The target is a STAS domain-containing protein from Oscillospiraceae, a family of bacteria. The site in question spans helices, strands and the loops between them, and mixes hydrophobic side chains with polar and charged ones.

Target sequence: MINVELDSKKKAVKVTASGMLKADEVNSYLNELQEIVKKIDPSQYALIIDAREQKAIAPDALPCLEKALKLYTEIPFAKRFSVVLESAVAMQQVKRVGKDEVDQFIMVTSVEEVYKNL

The binder is a 124-residue nanobody, which starts out with no reliable pose on the target.

Starting sequence: DVQLVESGGGLVQPGGSLRLSCAYSGSTYGILLLDWYRQAPGKERELVAGIKTSLITGADSTNYADSVKGRFTISRDSAKNTVYLQMNSLKPEDTAVYYCNAFGLFLLAFESYWGQGTQVTVSS

Here is the predicted structure of the unmutated complex.
Amino acid sequence: MINVELDSKKKAVKVTASGMLKADEVNSYLNELQEIVKKIDPSQYALIIDAREQKAIAPDALPCLEKALKLYTEIPFAKRFSVVLESAVAMQQVKRVGKDEVDQFIMVTSVEEVYKNL
Amino acid sequence: DVQLVESGGGLVQPGGSLRLSCAYSGSTYGILLLDWYRQAPGKERELVAGIKTSLITGADSTNYADSVKGRFTISRDSAKNTVYLQMNSLKPEDTAVYYCNAFGLFLLAFESYWGQGTQVTVSS
Repeated sequence: MINVELDSKKKAVKVTASGMLKADEVNSYLNELQEIVKKIDPSQYALIIDAREQKAIAPDALPCLEKALKLYTEIPFAKRFSVVLESAVAMQQVKRVGKDEVDQFIMVTSVEEVYKNL
Repeated sequence: DVQLVESGGGLVQPGGSLRLSCAYSGSTYGILLLDWYRQAPGKERELVAGIKTSLITGADSTNYADSVKGRFTISRDSAKNTVYLQMNSLKPEDTAVYYCNAFGLFLLAFESYWGQGTQVTVSS
């Protein structure tokens, strides 16, 4: 399940993902995100990705997720945050993946931490 | 969920060899890192060897801790959903619990899956 929430008061677009992700869910989410971005000036908004409860990806969803990563970096958000599990190993694994898209994200361990830094 | 089961640990003399196996199962698509970590008593868990899959090309590359380069080899058999660590020229310093780990990156979600570990003891 993927959920997109626009918070105009905090100037944030929050994406929450949980469980197994299927291609149709990812595609539907990408369309919804693009519609939300049309309604705002993304340069005044933070993107928050919270997928700590995600469990797995269906095989046909992988190309859709690559598309999602590119879209996140192409939309000129003011800041991009990824909410990660509190783990030194997980943080090292993120850095070791070594994608330019990942390097544009600020890693935090809670949504409260994001809002303290807006 | 991804499930990982390590095997092949045991007691071996210095200079000996062991081959560790990690069978992984469940929702294994989208795994970008398949790694071996180890933890000696009183120390933090450390990366020993890893296989990284490129998001762009799908090609695998390997990396090793400096302390094991030239002695250990990581490999995988995708048909068997198994990752291996060939450990040669073992030293007492290699004594640790060895853990298999799978890491996926989805929507920048970060999920590590751990095995329960297998003990490797290098002793006379």

All structures and binding effects here are predicted, and none should be taken as an experimental result. Residues are numbered sequentially along each chain, not by an antibody scheme. Each variant mutates the best binder so far, called the reference, and is compared with it.

For Asn101→His/Phe103→Thr, predicted binding to the target is lower. Both positions lie in CDR3, where an amide becomes a ring and a large aromatic becomes small and polar. Neither design has a dependable pose, so contacts cannot explain the drop. The starting design remains the reference.

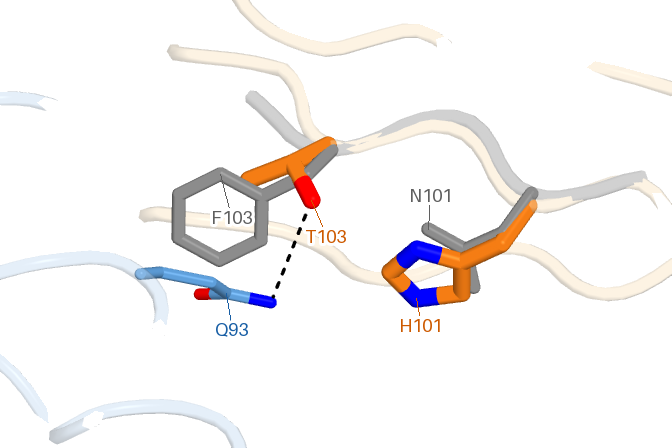
Asn101→His/Phe103→Thr near target Gln93, with the old binder laid onto the new pose, old side chains in gray, new ones in orange and target residues in blue. Dashes in these pictures mark polar contacts in a single prediction; some don't hold up in repeat predictions, and the text doesn't count them.

The complex formed with Asp35→Tyr/Phe103→Thr is likely looser than with the reference. This variant removes a negative charge from CDR1 as well as the CDR3 ring. Again there is no trustworthy pose to interpret, and both mutations are dropped.

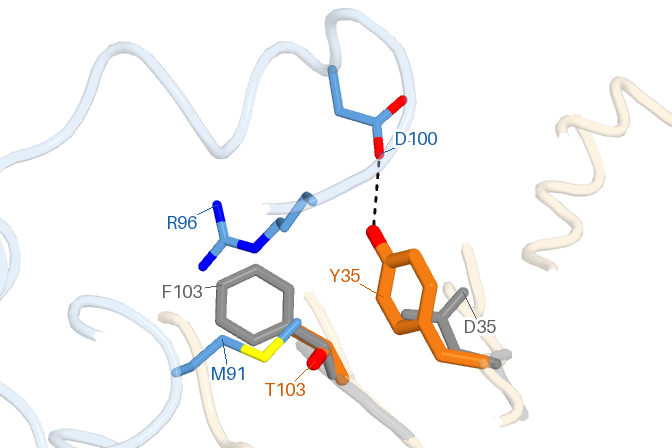
Asp35→Tyr/Phe103→Thr with target Met91, Arg96 and Asp100, the old binder laid onto the new pose.

With Ser27→Trp/Leu105→Phe, recognition of the target is expected to improve. A defined pose now emerges. In CDR1, Trp27 rests against target Leu62 and Leu65, while in CDR3 the binder's Phe105 meets target Leu69 and Tyr72. Broad aromatic faces plausibly suit this hydrophobic helical surface, though the two mutations cannot be credited separately. The variant becomes the reference.

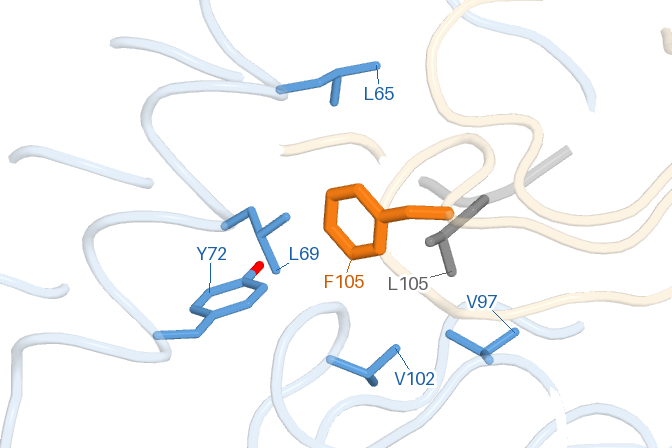
Leu105→Phe among target Leu65, Leu69, Tyr72, Val97 and Val102.

Asp35→Glu/Asn101→Ser lowers predicted binding. In the reference, the binder's Asp35 forms a salt bridge with target Arg96, and its Asn101 hydrogen-bonds to target Gln93. Glutamate keeps the charge but is longer, and serine is still polar but shorter. The pose becomes uncertain, suggesting that reach matters as well as chemistry in at least one of these pairings. Neither mutation is kept.

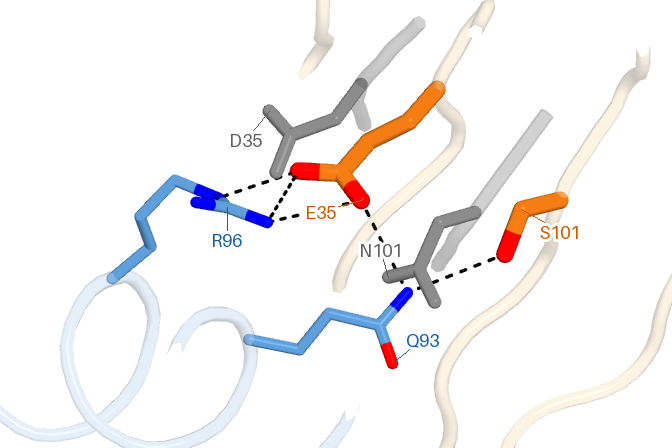
Asp35→Glu/Asn101→Ser beside target Gln93 and Arg96.

The complex with Leu33→Val/Phe103→Ile is likely much looser. The binder's Leu33, in CDR1, normally lies against target Gln93, Arg96 and Val97, and its Phe103 also touches Gln93 and Val97. Both replacements are hydrophobic but smaller, and branch close to the backbone, so they may cover this helix poorly. No clear pose survives, and the reference stands.

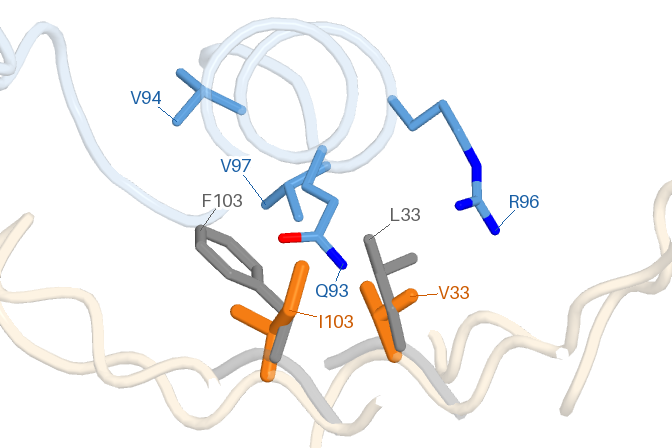
Leu33→Val/Phe103→Ile with target Gln93, Val94, Arg96 and Val97, the variant laid onto the earlier pose.

Under Asn101→His/Leu107→Asp, recognition is predicted to deteriorate. This pair replaces the binder's amide that bonds to target Gln93, along with a CDR3 leucine nestled against the target loop at Gln54, Ala56 and Ile57. A carboxylate is probably a poor match for the nonpolar parts of that loop, but without a reliable pose the cause stays open. The variant is set aside.

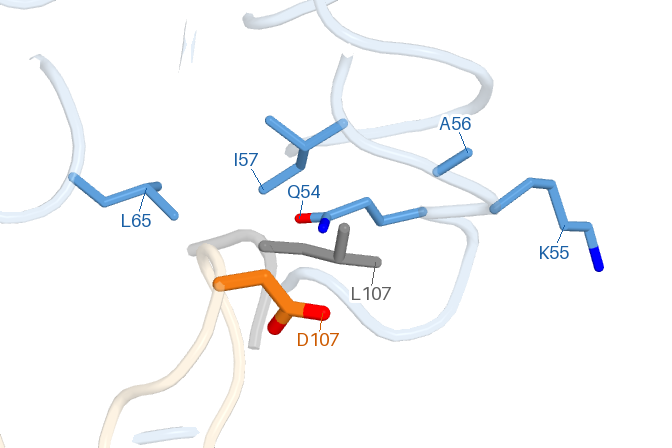
Leu107→Asp near target Gln54, Lys55, Ala56, Ile57 and Leu65.

For Tyr29→Glu/Phe103→Leu/Glu111→Phe, computed binding is lower. In the reference, the binder's Tyr29 in CDR1 leans on target Glu66, so a glutamate there could face a like charge. Position 103 loses its ring again, and CDR3 position 111, which only brushed target Ala51 and Arg52, gains one. Any of these could account for the now unresolved pose, and none is retained.

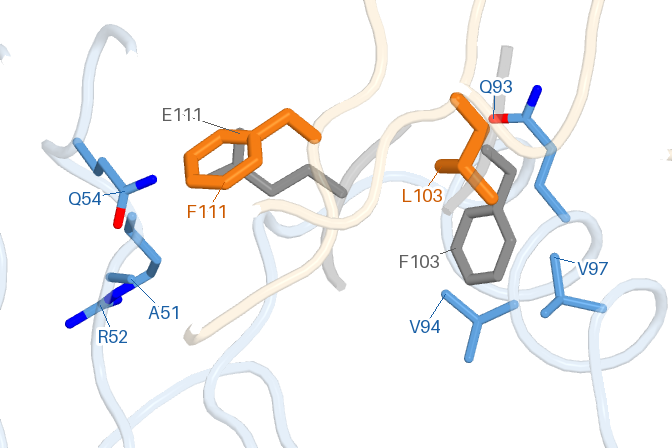
Phe103→Leu/Glu111→Phe with target Ala51, Arg52, Gln54, Gln93, Val94 and Val97.

The complex bearing Leu32→Phe/Ser54→Leu/Phe103→Asp is likely far looser than the reference complex. The binder's Leu32 in CDR1 had touched target Val97, and its Ser54 in CDR2 had hydrogen-bonded to target Glu101. Both become bulkier, while Asp103 would bring a charge to the hydrophobic Val97. That mismatch is a reasonable suspect, though there is no dependable pose to confirm it. The reference is unchanged.

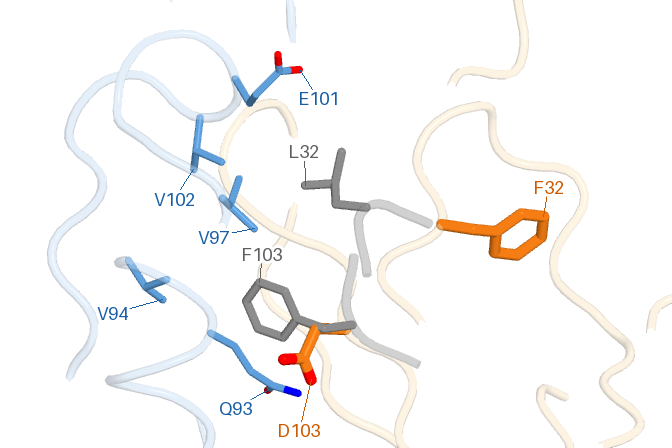
Leu32→Phe/Phe103→Asp near target Gln93, Val94, Val97, Glu101 and Val102, the variant laid onto the earlier pose.

With Ser54→Tyr/Phe103→Ile, recognition is expected to deteriorate sharply. A large ring replaces the serine next to target Glu101, and isoleucine replaces the ring against target Gln93 and Val97. The pose is again unclear, and the variant is discarded. Threonine, isoleucine, leucine and aspartate at binder position 103 have all accompanied predicted losses, which suggests phenylalanine fits best, although it has never been changed alone.

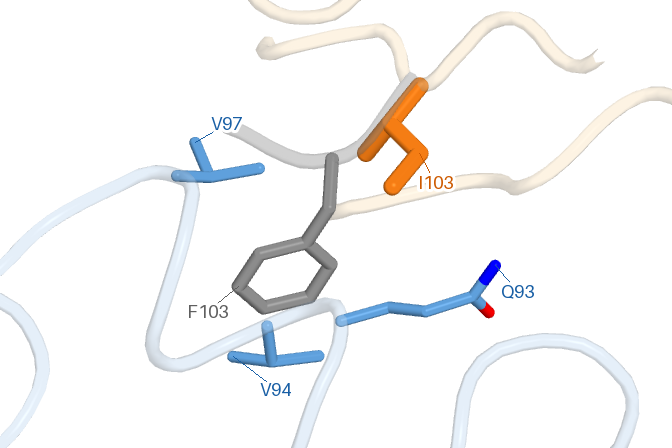
Phe103→Ile beside target Gln93, Val94 and Val97.

For Ser54→Gly/Glu111→Gly, predicted binding is higher. The binder gives up its serine hydrogen bond to target Glu101 and its faint touch on target Ala51 and Arg52, and neither glycine makes a steady contact. The gains appear elsewhere: binder Tyr29 reaches target Leu62, binder Phe103 reaches target Val94, and binder Phe105 reaches target Leu65.

Removing side chains may give the loops room or flexibility to settle. That would also fit the earlier setbacks with bulky residues at both positions, and the serine's hydrogen bond appears dispensable. This variant is the new reference.

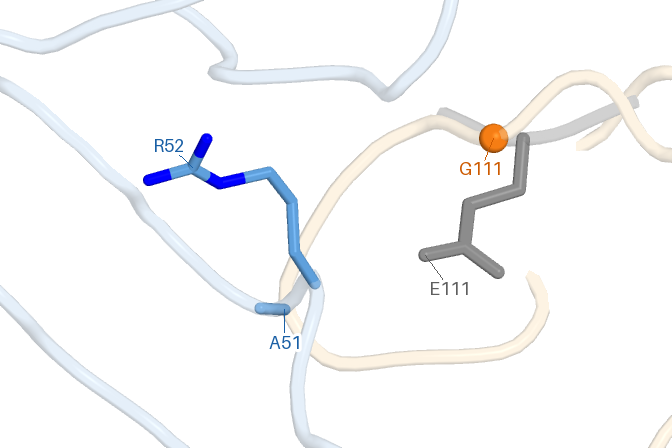
Glu111→Gly near target Ala51 and Arg52.

The complex with Leu107→Tyr/Ala109→Gly is likely tighter. In the reference, the binder's Leu107 touches just Gln54 of the target loop, whereas tyrosine extends across Ala56 and Ile57 as well. A broad ring with a polar tip may suit this mixed surface better than leucine or aspartate. Nearby in CDR3, Gly109 only skims target Ile49, Ala51 and Ser82, as alanine did.

Elsewhere, binder Trp27 regains target Leu62 and Leu65, binder Tyr29 moves from target Leu62 to Leu69, and binder Phe103 lets go of target Val94. Both mutations carry forward, with their individual shares unknown.

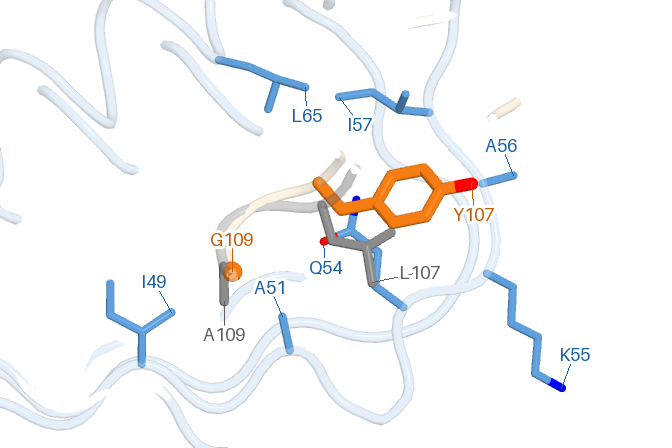
Leu107→Tyr/Ala109→Gly with target Ile49, Ala51, Gln54, Lys55, Ala56, Ile57 and Leu65.

With Trp27→Ser/Ile56→Leu/Phe106→Leu, recognition is predicted to improve. In CDR2, Leu56 keeps isoleucine's contact with target Glu101 and adds a backbone hydrogen bond to it, perhaps because leucine constrains the backbone less. In CDR3, Leu106 grazes target Leu65 just as phenylalanine did.

The rest of the interface thins out. The restored Ser27 keeps target Leu62 but loses Leu65 and Glu66, binder Tyr107 leaves target Ala56 and Ile57, and binder Ser112 loses a hydrogen bond to target Gln93. Contacts therefore explain the gain only in part, but the tryptophan is evidently unnecessary in this setting. The variant takes over as the reference.

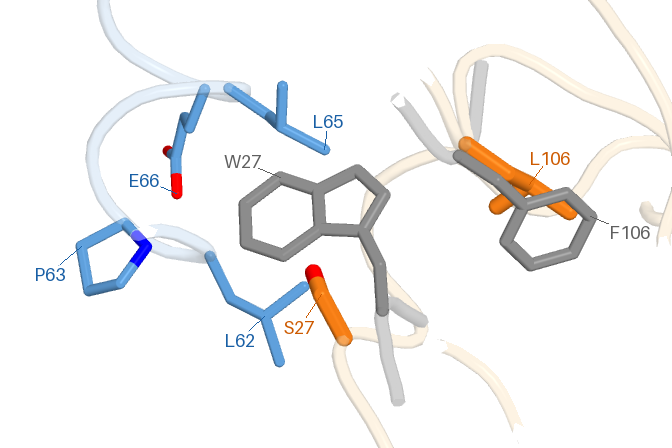
Trp27→Ser/Phe106→Leu beside target Leu62, Pro63, Leu65 and Glu66.

For Phe110→Leu/Gly111→Arg, predicted binding is much lower. The binder's Phe110, in CDR3, lies against target Ser82, Phe105 and Met107 and makes a backbone hydrogen bond to Ser82. Leucine keeps most of this and adds target Val84, but misses the target's Phe105. Arg111 bonds to the target backbone at Ala51 and Gln54 and touches target Leu85.

Meanwhile, the binder's own Phe105 slips off target Leu65 and Tyr72 toward target Phe105, and binder Leu108 loses target Ala17. The new contacts may come at the price of a poorly seated CDR3. Neither mutation is kept.

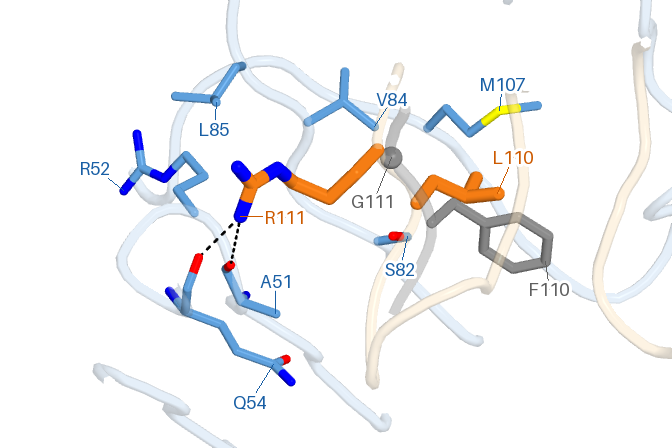
Phe110→Leu/Gly111→Arg with target Ala51, Arg52, Gln54, Ser82, Val84, Leu85 and Met107.

The complex with Gly104→Lys/Gly111→Arg is likely much looser. Two CDR3 glycines with no steady target contact become long, positive residues. Lys104 hardly reaches target Ile57, while Arg111 lies along target Arg52 and bonds to the backbone there and at Gln54.

The pose shifts, breaking the backbone hydrogen bond between binder Asp1 and target Ile57. Binder Tyr29 also leaves target Glu66, and binder Phe103 leaves target Met107. One or both glycines may be valuable for the loop shape they allow, and the reference keeps them.

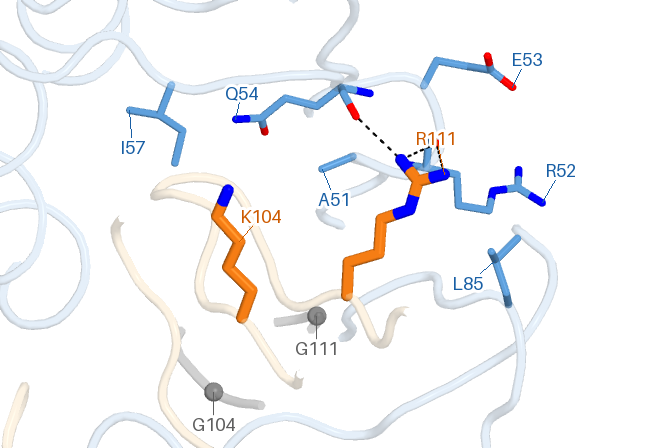
Gly104→Lys/Gly111→Arg near target Ala51, Arg52, Glu53, Gln54, Ile57 and Leu85.

Under Gly104→Lys/Ser112→Asn, recognition is expected to deteriorate greatly. In CDR3, Asn112 turns serine's glancing contact with target Gln93 into a hydrogen bond, while Lys104 finds no steady partner. The pose shifts again, and binder Asp1, Tyr29 and Phe103 lose the same contacts as before. Lys104 is common to both displaced variants, making it the likelier cause of the movement. The reference stays.

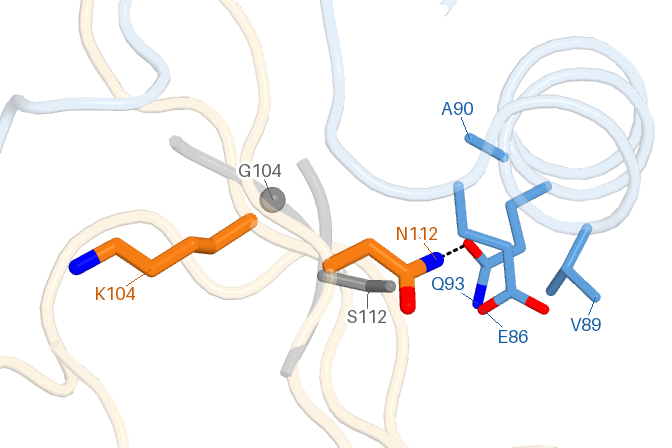
Gly104→Lys/Ser112→Asn with target Glu86, Val89, Ala90 and Gln93, the old binder laid onto the new pose.

For Phe110→Leu/Ser112→Asn, computed binding is far lower. The binder's Asn112 again bonds to target Gln93, and its Leu110 holds target Ser82 and Met107 but not target Phe105. Once more, the binder's Phe105 abandons target Leu65 and Tyr72 for target Phe105. Since both Leu110 variants show this rearrangement, the ring at 110 may help keep the binder's aromatic side chains in place. This pair is also dropped.

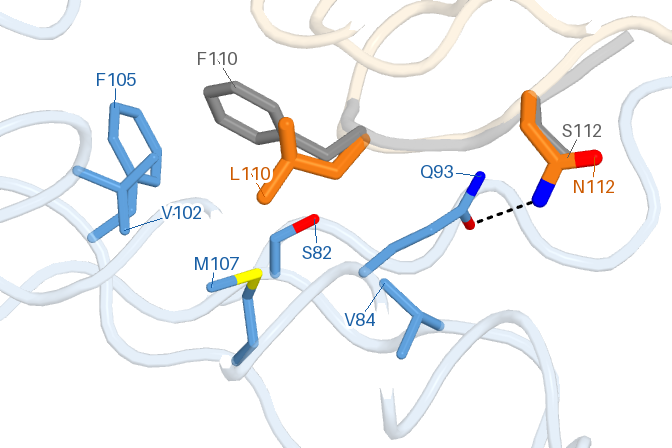
Phe110→Leu/Ser112→Asn among target Ser82, Val84, Gln93, Val102, Phe105 and Met107.

The best design overall is the reference established by Trp27→Ser/Ile56→Leu/Phe106→Leu. Relative to the start, it carries Ser54→Gly/Ile56→Leu/Leu105→Phe/Phe106→Leu/Leu107→Tyr/Ala109→Gly/Glu111→Gly. It is predicted to bind far better than the starting design, with moderate confidence in the modelled interface.

Final sequence: DVQLVESGGGLVQPGGSLRLSCAYSGSTYGILLLDWYRQAPGKERELVAGIKTGLLTGADSTNYADSVKGRFTISRDSAKNTVYLQMNSLKPEDTAVYYCNAFGFLYLGFGSYWGQGTQVTVSS

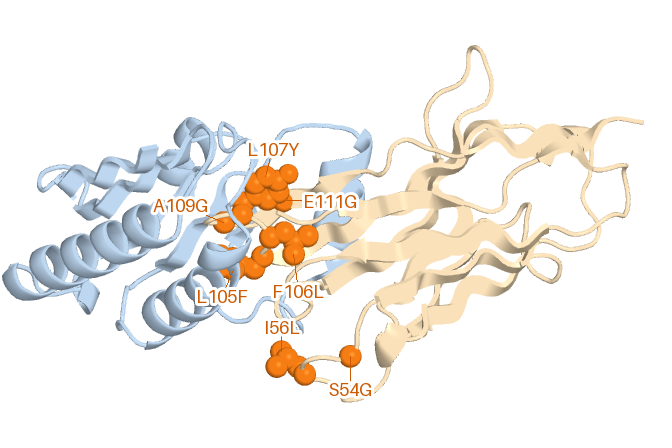
The whole final complex, with the target in pale blue, the binder in pale orange and side chains that differ from the start as orange spheres.

Against this target, the predictions favor a hydrophobic CDR3 with aromatic rings in particular places. The binder's Phe103 covers target Gln93, Val97 and Met107, its Phe105 covers target Leu65, Leu69 and Tyr72, and its Phe110 covers target Ser82, Phe105 and Met107. Binder Tyr107 sits at target Gln54. Binder Leu108, never varied, reaches target Ile2, Ala17, Leu21 and Tyr29.

Around that core, the favored binder has leucines at 32 and 33 against target Val97, and a tyrosine at 29 against target Glu66 and Leu69. Its polar links include Asp35 to target Arg96, Asn101 to target Gln93, and the backbone of Leu56 to target Glu101. Glycines at binder positions 54, 104, 109 and 111 make little contact but may let the loops fit.

Because mutations always came in groups, the cautions for single positions are inferences. The predictions argue against smaller side chains at binder positions 33, 103 and 110, acidic ones at 29, 103 and 107, bulk at 54, 104 and 111, and changes of length at 35 and 101. They also give little reward for an extra hydrogen bond when the hydrophobic contacts are disturbed along with it.